# Side-chain recognition between a minibinder and a bacterial phosphoesterase

The target is a phosphoesterase from an Armatimonadota bacterium, possibly a single domain of the protein.

Target sequence: MKIGIMADSHDNLPKIRAAMELFAREGVGLILHAGDFVAPFAVRAMHGAPCRVLAVFGNNDGERVGLAKAFEAIGEVHPRIATAEVDGKRIGMVHQDELVAPIAAGNAFDLLVYGHTHRLDIRREGQTLIINPGEVGGWLTAKCTLVTLDTEQMEPKVWEV

Starting minibinder sequence: MSPKERRYERLKANVTEAMRIAKENGFPFDLDGILAWLRRHYGDEFSEAELRRLVAEAEREANQ

This is the structural model for those sequences.
């Protein structure tokens, strides 16, 4: 399966729509969003998602009841960690960067996704592939990035949108 | 608080939160793994006794 990975979209509706179009074009079967949407109307920009969206809240996501309600039509959002199993791969996702190393040291995941820093980061810690997809919002770095991952080979690809 | 004490408390808070996340979601947390990671990254600043105390304190706090 190919999964789509994004974070820190910060209400940039045109870039959120571009991300959905890219994931559809690339045949993505699950989308991971590591948080900071920020407003519930940003979920409407994800309406064109080609598949289910699994998400966590970020530190700027203040309208959590409204966000959770908006997510019912396209997937789910979790307070602190989201987990999934895809093709036998254990997937964890958190927003905060300082949690990544302690969680990876706990040896529970094949893929660990995080956000918050707005900085692209793809590395391995032992057998854990760690991915921060950068920011979709572009407000901090002026670069709007996202990642696709082929779960059979665990090979990521970075896209600028 | 000294700079070292601030680093200790921040590190303990992060380890505690990682343990809470593991417990709340029903997945294992490797205590020997976290201690080995702490030695590798913080062993020049904190003694073995300090790192073992940090892990023990974090475990107690995560279970409260």
């Amino acid at each position: 399966m190919k999964i789509g990975i994004m974070a820190d979209s910060h209400d940039n509706l045109p870039k959120i729509r571009a991300a959905m179009e890219l994931f559809a074009r690339e045949g993505v079967g699950l989308i991971l969003h590591a948080g900071d949407f920020v407003a519930p109307f940003a979920v409407r920009a994800m309406h064109g998602a080609p598949c289910r969206v699994l998400a966590v809240f970020g530190n700027n996501d203040g309208e959590r009841v409204g966000l959770a309600k908006a997510f019912e039509a396209i997937g789910e959002v979790h307070p602190r960690i989201a987990t999934a199993e895809v093709d036998g791969k254990r997937i964890g996702m958190v927003h905060q960067d300082e949690l990544v190393a302690p969680i990876a040291a706990g040896n529970a995941f094949d893929l660990l996704v995080y956000g918050h820093t707005h900085r692209l980061d793809i590395r391995r810690e032992g057998q854990t592939l760690i991915i921060n997809p950068g920011e979709v919002g572009g407000w901090l770095t002026a670069k709007c990035t996202l990642v696709t991952l082929d779960t059979e080979q665990m090979e990521p690809k970075v896209w600028e949108v | 608080m000294s700079p070292k004490e601030r680093r200790y408390e921040r590190l303990k808070a992060n380890v505690t939160e990682a343990m809470r996340i593991a417990k709340e979601n029903g997945f294992p947390f490797d205590l020997d793994g976290i201690l080995a990671w702490l030695r590798r990254h913080y062993g020049d600043e904190f003694s073995e006794a300090e790192l073992r105390r940090l892990v023990a304190e974090a475990e107690r706090e995560a279970n409260q």

The site centers on a helical stretch of the target that presents Glu98, Leu99, Ala101, Pro102, Ile103, Ala105 and Gly106. Loops add nonpolar surface through Ile81, Ala108 and Phe109, and polar groups through Arg80 and Asn107, while strands contribute Thr83 and Glu125. The 64-residue binder meets this surface with two helices and the loop between them. Every residue numbered 80 or above belongs to the target, and all lower numbers here refer to the binder.

All structures and outcomes are computed rather than measured, so real binding may differ. Each variant is compared with its parent, the best design up to that point.

## 1. Ile34→Phe

Ile34, in the binder's second helix, rests against the target's Pro102. Replacing it with phenylalanine is computed to be unfavorable, and isoleucine stays. The variant cannot be placed reliably on the target, perhaps because there is too little room for a ring so close to the target helix.

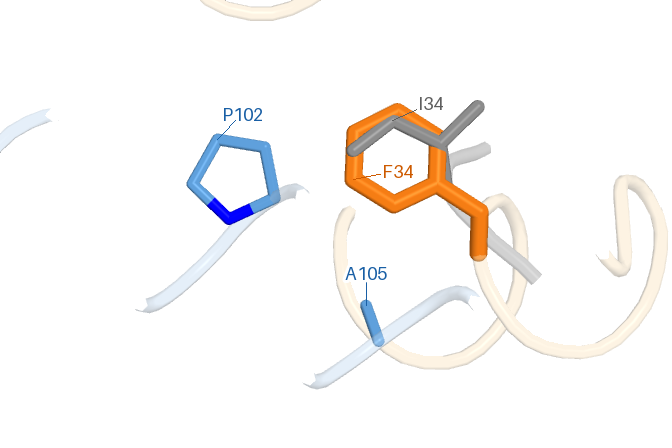
Ile34→Phe is shown beside Pro102 and Ala105, with the old side chain in gray, the new one in orange and target residues in blue. Only one of the repeated predictions is pictured each time, with dashes for its possible hydrogen bonds; the discussion ignores those that don't recur across predictions.

## 2. Ile21→Asn

In the first helix, Ile21 makes a nonpolar contact with the target's Ile81. Predicted affinity decreases with asparagine, and the change is dropped. No dependable binding geometry emerges, but an amide would probably lose water here without finding a hydrogen-bond partner in return.

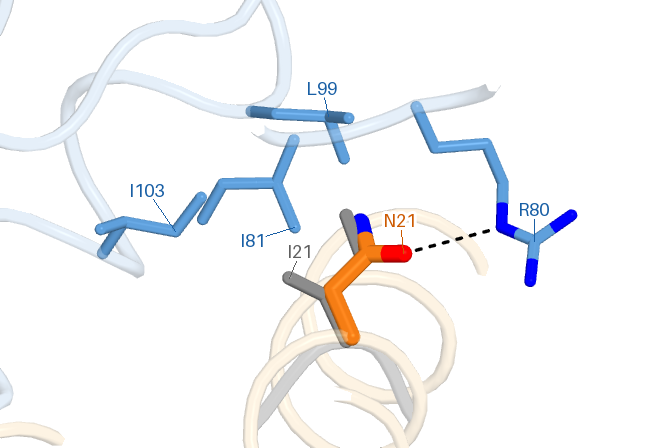
Ile21→Asn is shown with target residues Arg80, Ile81, Leu99 and Ile103.

## 3. Ala18→Phe

The methyl group of Ala18, also in the first helix, lies against the target's Pro102 and Ile103. Phenylalanine is predicted to destabilize the complex, so the parent stands. The binder's position becomes uncertain, plausibly because a large ring holds apart helices that alanine allows to meet.

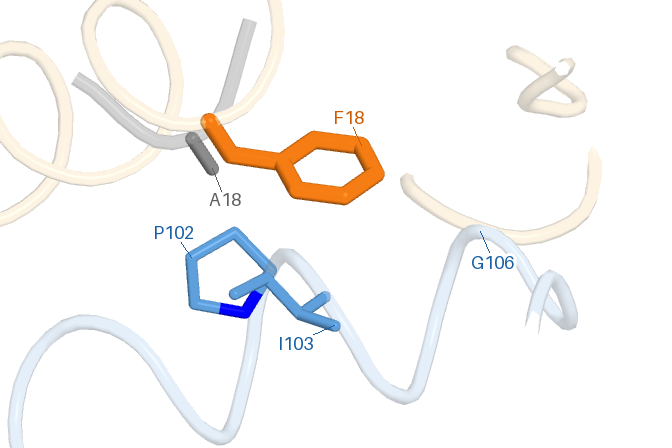
Ala18→Phe appears with the target's Pro102, Ile103 and Gly106.

## 4. Phe29→Tyr

Phe29, in the binder's loop, lies over the target's Gly106. Tyrosine is predicted to boost binding greatly, and this variant becomes the parent.

The ring keeps the Gly106 contact and now also touches Pro102, and the residue forms a hydrogen bond to the Pro102 backbone. The added hydroxyl is the likely source of the gain. Glycine leaves the neighboring main chain accessible, and tyrosine can both cover such a patch and fasten to it with a directional bond.

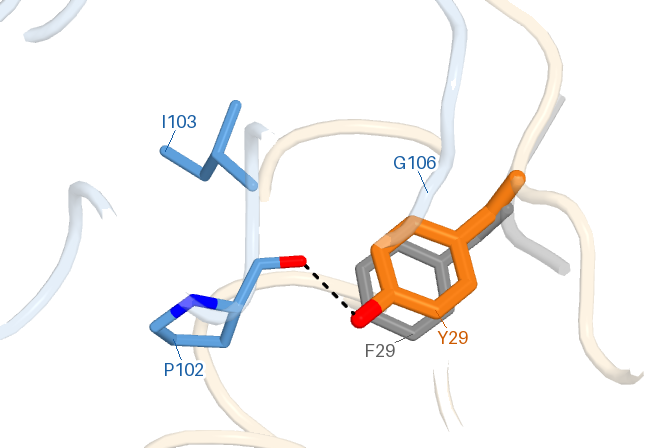
Phe29→Tyr is drawn alongside Pro102, Ile103 and Gly106 of the target.

## 5. Ala18→Leu

Leucine replaces the first-helix alanine that faces the target's Pro102 and Ile103. The change is computed to be strongly unfavorable and is discarded. As with phenylalanine, the complex has no well-defined arrangement. Since an aliphatic and an aromatic replacement both do worse than alanine, size is the probable limit.

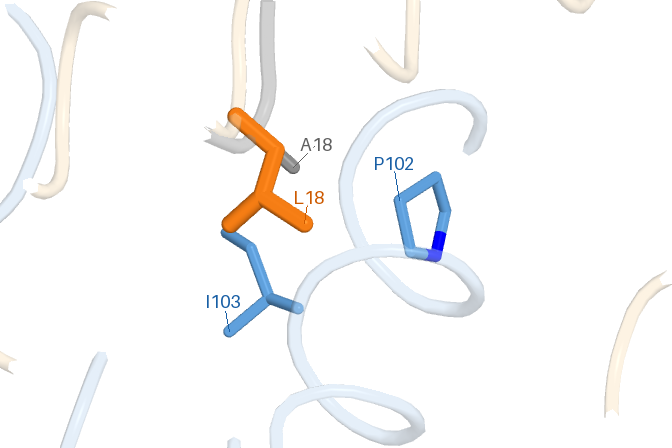
Ala18→Leu is shown next to the target's Pro102 and Ile103.

## 6. Phe27→Ala

In the current parent, loop residue Phe27 contacts the target's Ile81, Ala108 and Phe109. Shortening it to alanine is predicted to diminish binding, and phenylalanine is retained.

Ala27 reaches only Ala108, and the binder's Asn25 also leaves Ile81. An Arg10 salt bridge to Glu98 appears, as do contacts from Asn14 to Leu99 and Ile21 to Phe109, but these apparently cannot make up for uncovering the hydrophobic patch.

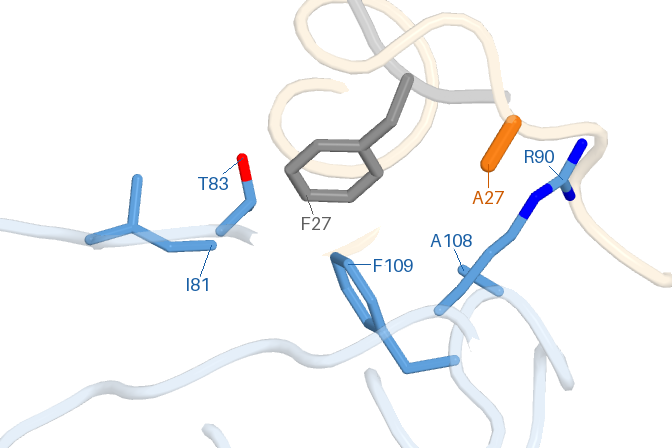
Phe27→Ala is shown among target residues Ile81, Thr83, Arg90, Ala108 and Phe109.

## 7. Ile34→Thr

Ile34 of the second helix now touches the target's Pro102 and Ala105 and shares a main-chain hydrogen bond with Ala105. With threonine, predicted affinity increases, and the change is carried forward alongside Tyr29.

Thr34 keeps the hydrogen bond but gives up both packing contacts, while the binder's Trp37 gains a contact with Pro102. The smaller side chain may let its neighbors settle more closely onto the target.

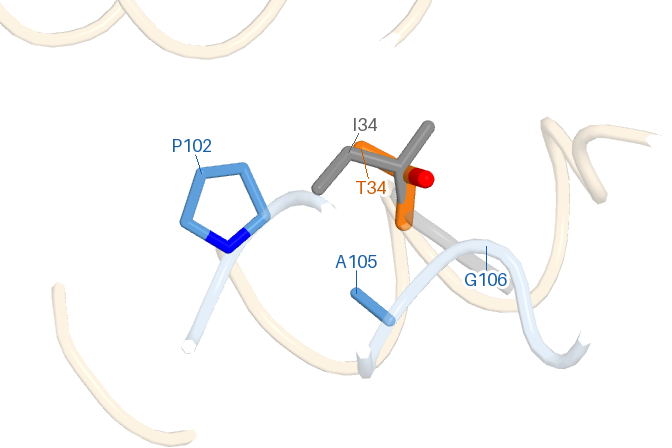
Ile34→Thr appears beside the target's Pro102, Ala105 and Gly106.

## 8. His41→Asp

Farther along the second helix, His41 forms a hydrogen bond with the target's Glu125. Aspartate is predicted to destabilize the complex severely and is not adopted.

Asp41 has no lasting contact with the target, probably because its carboxylate and that of Glu125 repel each other. The binder's loop also loses contacts with Ile81, Pro102 and Ala108, although Asn25 gains a hydrogen bond to Thr83 and Phe27 meets Arg90.

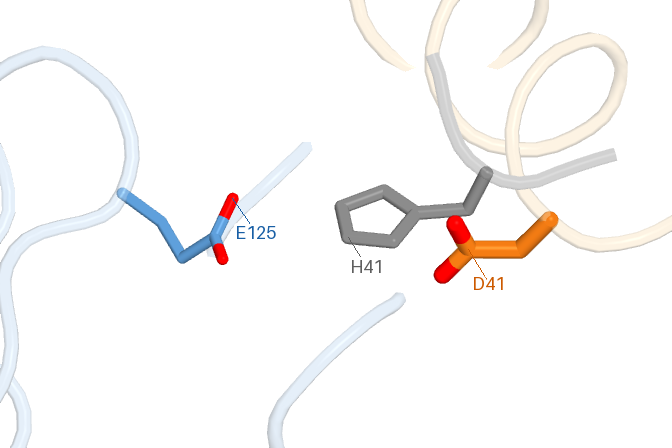
His41→Asp is shown with the target's Glu125.

## 9. Trp37→Leu

Trp37 extends from the second helix across the target's Ala101, Pro102, Ala105 and Glu125. Predicted affinity decreases sharply with leucine, so tryptophan remains. The resulting structure is too uncertain to assign contacts, but leucine presumably cannot span the surface covered by the broad indole.

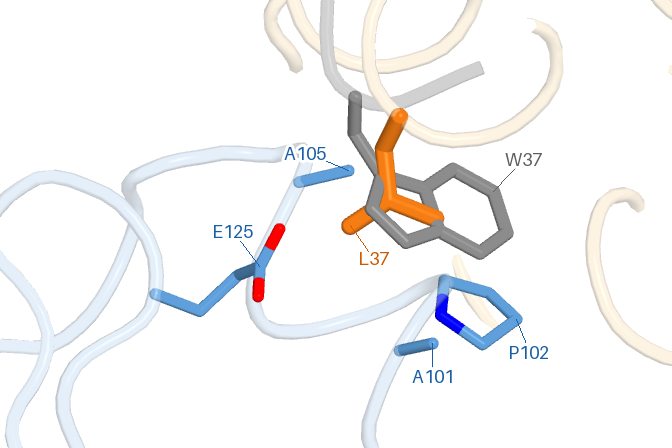
Trp37→Leu is drawn with target residues Ala101, Pro102, Ala105 and Glu125.

## 10. Tyr29→Phe

Tyr29 in the loop touches the target's Pro102 and Gly106 and hydrogen-bonds to the Pro102 backbone. Returning to phenylalanine is computed to be highly unfavorable, and tyrosine is kept. The binder no longer has a reliable placement. Because only the hydroxyl is removed, the result supports an anchoring role for its hydrogen bond.

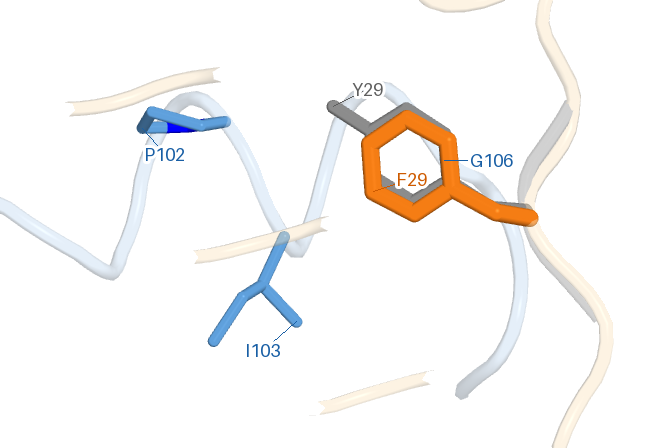
Tyr29→Phe is shown near the target's Pro102, Ile103 and Gly106.

## 11. Glu17→Arg

Glu17, in the first helix, forms a salt bridge with the target's Arg80 and leans on Leu99. Arginine is predicted to diminish binding markedly, leaving the parent unchanged.

Arg17 pairs with Glu98 instead and still touches Leu99, as Ile21 now does too. In the loop, Pro28 loses its packing against Ala108, and Asp30 against Asn107. A longer, positive side chain near Arg80 may shift the binder at the loop's expense.

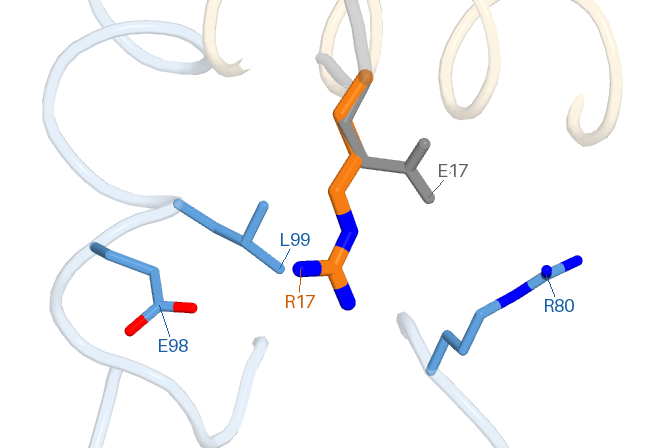
Glu17→Arg appears with Arg80, Glu98 and Leu99 of the target.

## 12. Phe27→Met

Methionine replaces the loop phenylalanine that covers the target's Ile81, Ala108 and Phe109. Predicted affinity decreases steeply, and the change is set aside.

Met27 keeps Ala108 and Phe109 but touches Arg90 in place of Ile81. The Pro28 contact with Ala108, the Tyr29 packing against Pro102 and the Thr34 hydrogen bond to Ala105 all disappear. This suggests that the rigid ring helps seat the whole loop.

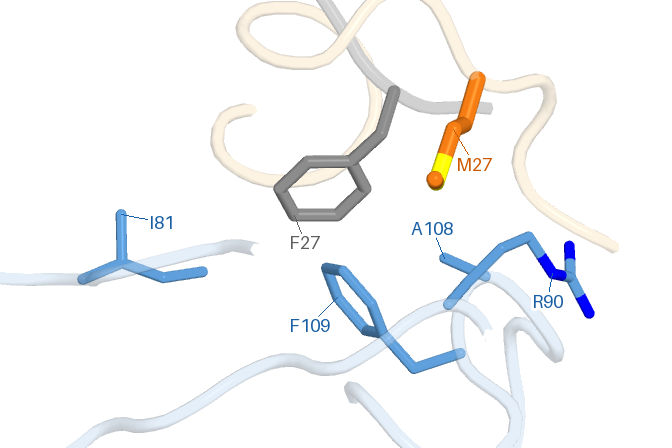
Phe27→Met is shown with the target's Ile81, Arg90, Ala108 and Phe109.

## 13. Thr34→Leu

Thr34 links the second helix to the target's Ala105 through a main-chain hydrogen bond. Leucine is predicted to destabilize the complex greatly, so threonine stays.

The bond survives, but packing is lost between Trp37 and Pro102, Pro28 and Ala108, and Asp30 and Asn107. Together with the phenylalanine and isoleucine results, this suggests that bulk at position 34 interferes with neighboring contacts.

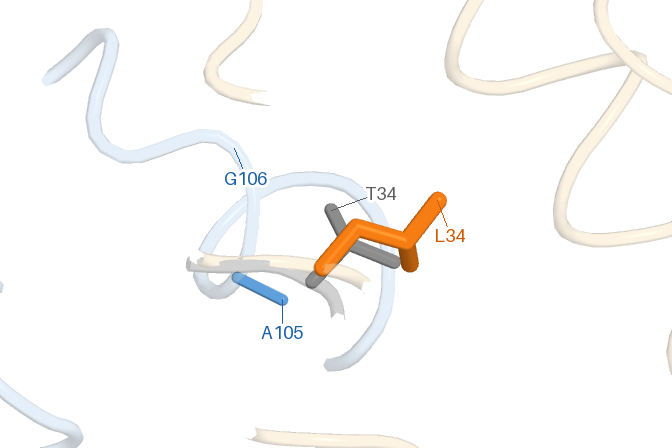
Thr34→Leu is drawn beside the target's Ala105 and Gly106.

## 14. Glu17→Gly

Glycine removes the first-helix side chain that pairs with the target's Arg80 and touches Leu99. Predicted affinity is essentially unchanged, and the parent keeps glutamate. Gly17 only grazes Leu99, so the salt bridge seems to add little, as is common for ion pairs that compete with water.

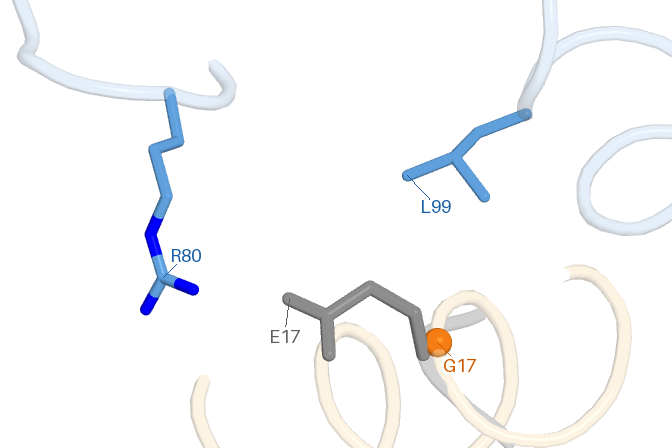
Glu17→Gly is shown with target residues Arg80 and Leu99.

## 15. Asp30→Ile

Loop residue Asp30 nestles against the target's Gly106 and Asn107, with a main-chain hydrogen bond to the former and another hydrogen bond to the latter. Isoleucine is computed to be very unfavorable and is not carried forward. No trustworthy arrangement of the complex results. A branched hydrocarbon probably suits neither the polar partner nor the shape of the loop.

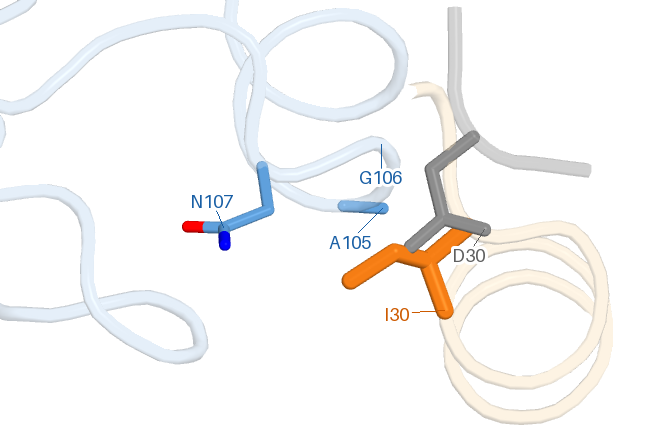
Asp30→Ile appears next to the target's Ala105, Gly106 and Asn107.

## 16. Asn14→Leu

Asn14, in the first helix, makes only glancing contact with the target's Glu98, Leu99 and Pro102. Leucine is predicted to stabilize the complex, and this variant becomes the parent.

Leu14 rests against Glu98, plausibly on the nonpolar stem of that side chain. Leucine also favors helical structure more than asparagine does, which may contribute.

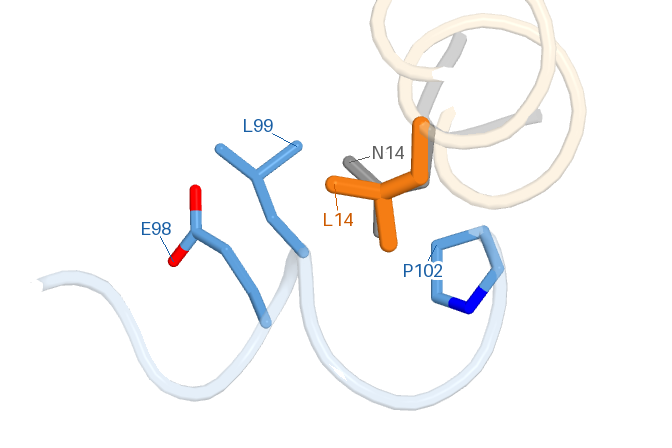
Asn14→Leu is shown with Glu98, Leu99 and Pro102 of the target.

## 17. Glu17→Tyr

In the new parent, Glu17 of the first helix still pairs with the target's Arg80 and touches Leu99. Tyrosine is predicted to diminish binding strongly, and glutamate is retained.

Tyr17 lies against Arg80 and Leu99, while Ile21 reaches Phe109 and Asn25 engages Thr83. However, Glu24 loses its salt bridge to Arg80, Leu14 leaves Glu98, and Phe27 leaves Ile81. With glycine tolerated but neither arginine nor tyrosine, added bulk is a likelier cause than the missing glutamate.

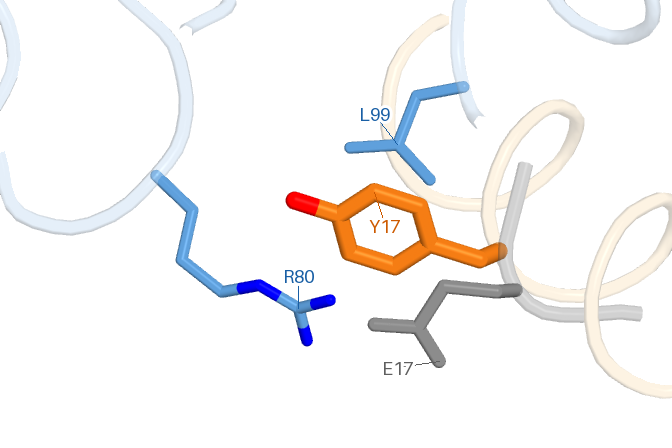
Glu17→Tyr is drawn near the target's Arg80 and Leu99.

## The resulting design

The best design carries Asn14→Leu + Phe29→Tyr + Ile34→Thr. Its predicted binding is far better than that of the starting design, and its interface is modelled with confidence.

Final sequence: MSPKERRYERLKALVTEAMRIAKENGFPYDLDGTLAWLRRHYGDEFSEAELRRLVAEAEREANQ

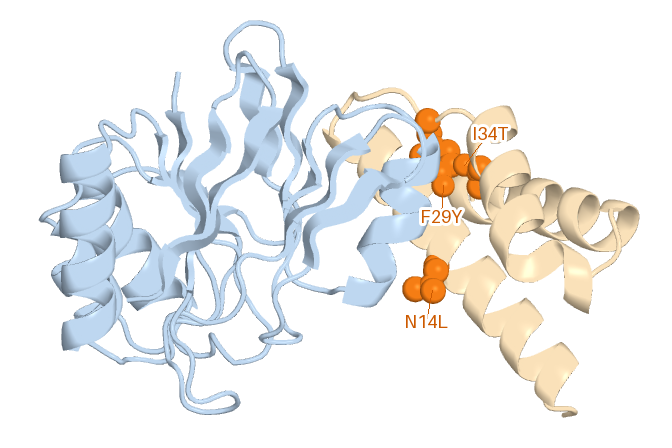
The whole final complex is shown with the target in pale blue, the binder in pale orange and the side chains that differ from the start as orange spheres.

## What this target wants from a binder

The predictions favor a binder whose loop fits closely against the target's surface from Pro102 to Phe109. That means tyrosine at position 29 to bond to the Pro102 backbone, phenylalanine at 27 to cover Ile81, Ala108 and Phe109, and aspartate at 30 to engage Gly106 and Asn107.

In the helices, they favor small residues near Pro102, namely alanine at 18 and threonine at 34. Larger nonpolar side chains are preferred around these: leucine at 14 against Glu98, isoleucine at 21 against Ile81, and tryptophan at 37 across the target helix. Opposite Glu125, position 41 is best served by a hydrogen-bond donor such as histidine.

The predictions argue against bulk at 17, 18 and 34, a polar amide at 21, a branched hydrocarbon at 30 and negative charge at 41, and against giving up the rings at 27 and 37 or the hydroxyl at 29. Position 17 tolerates losing its salt bridge, and new contacts elsewhere do not rescue variants that loosen the loop's hold on the target.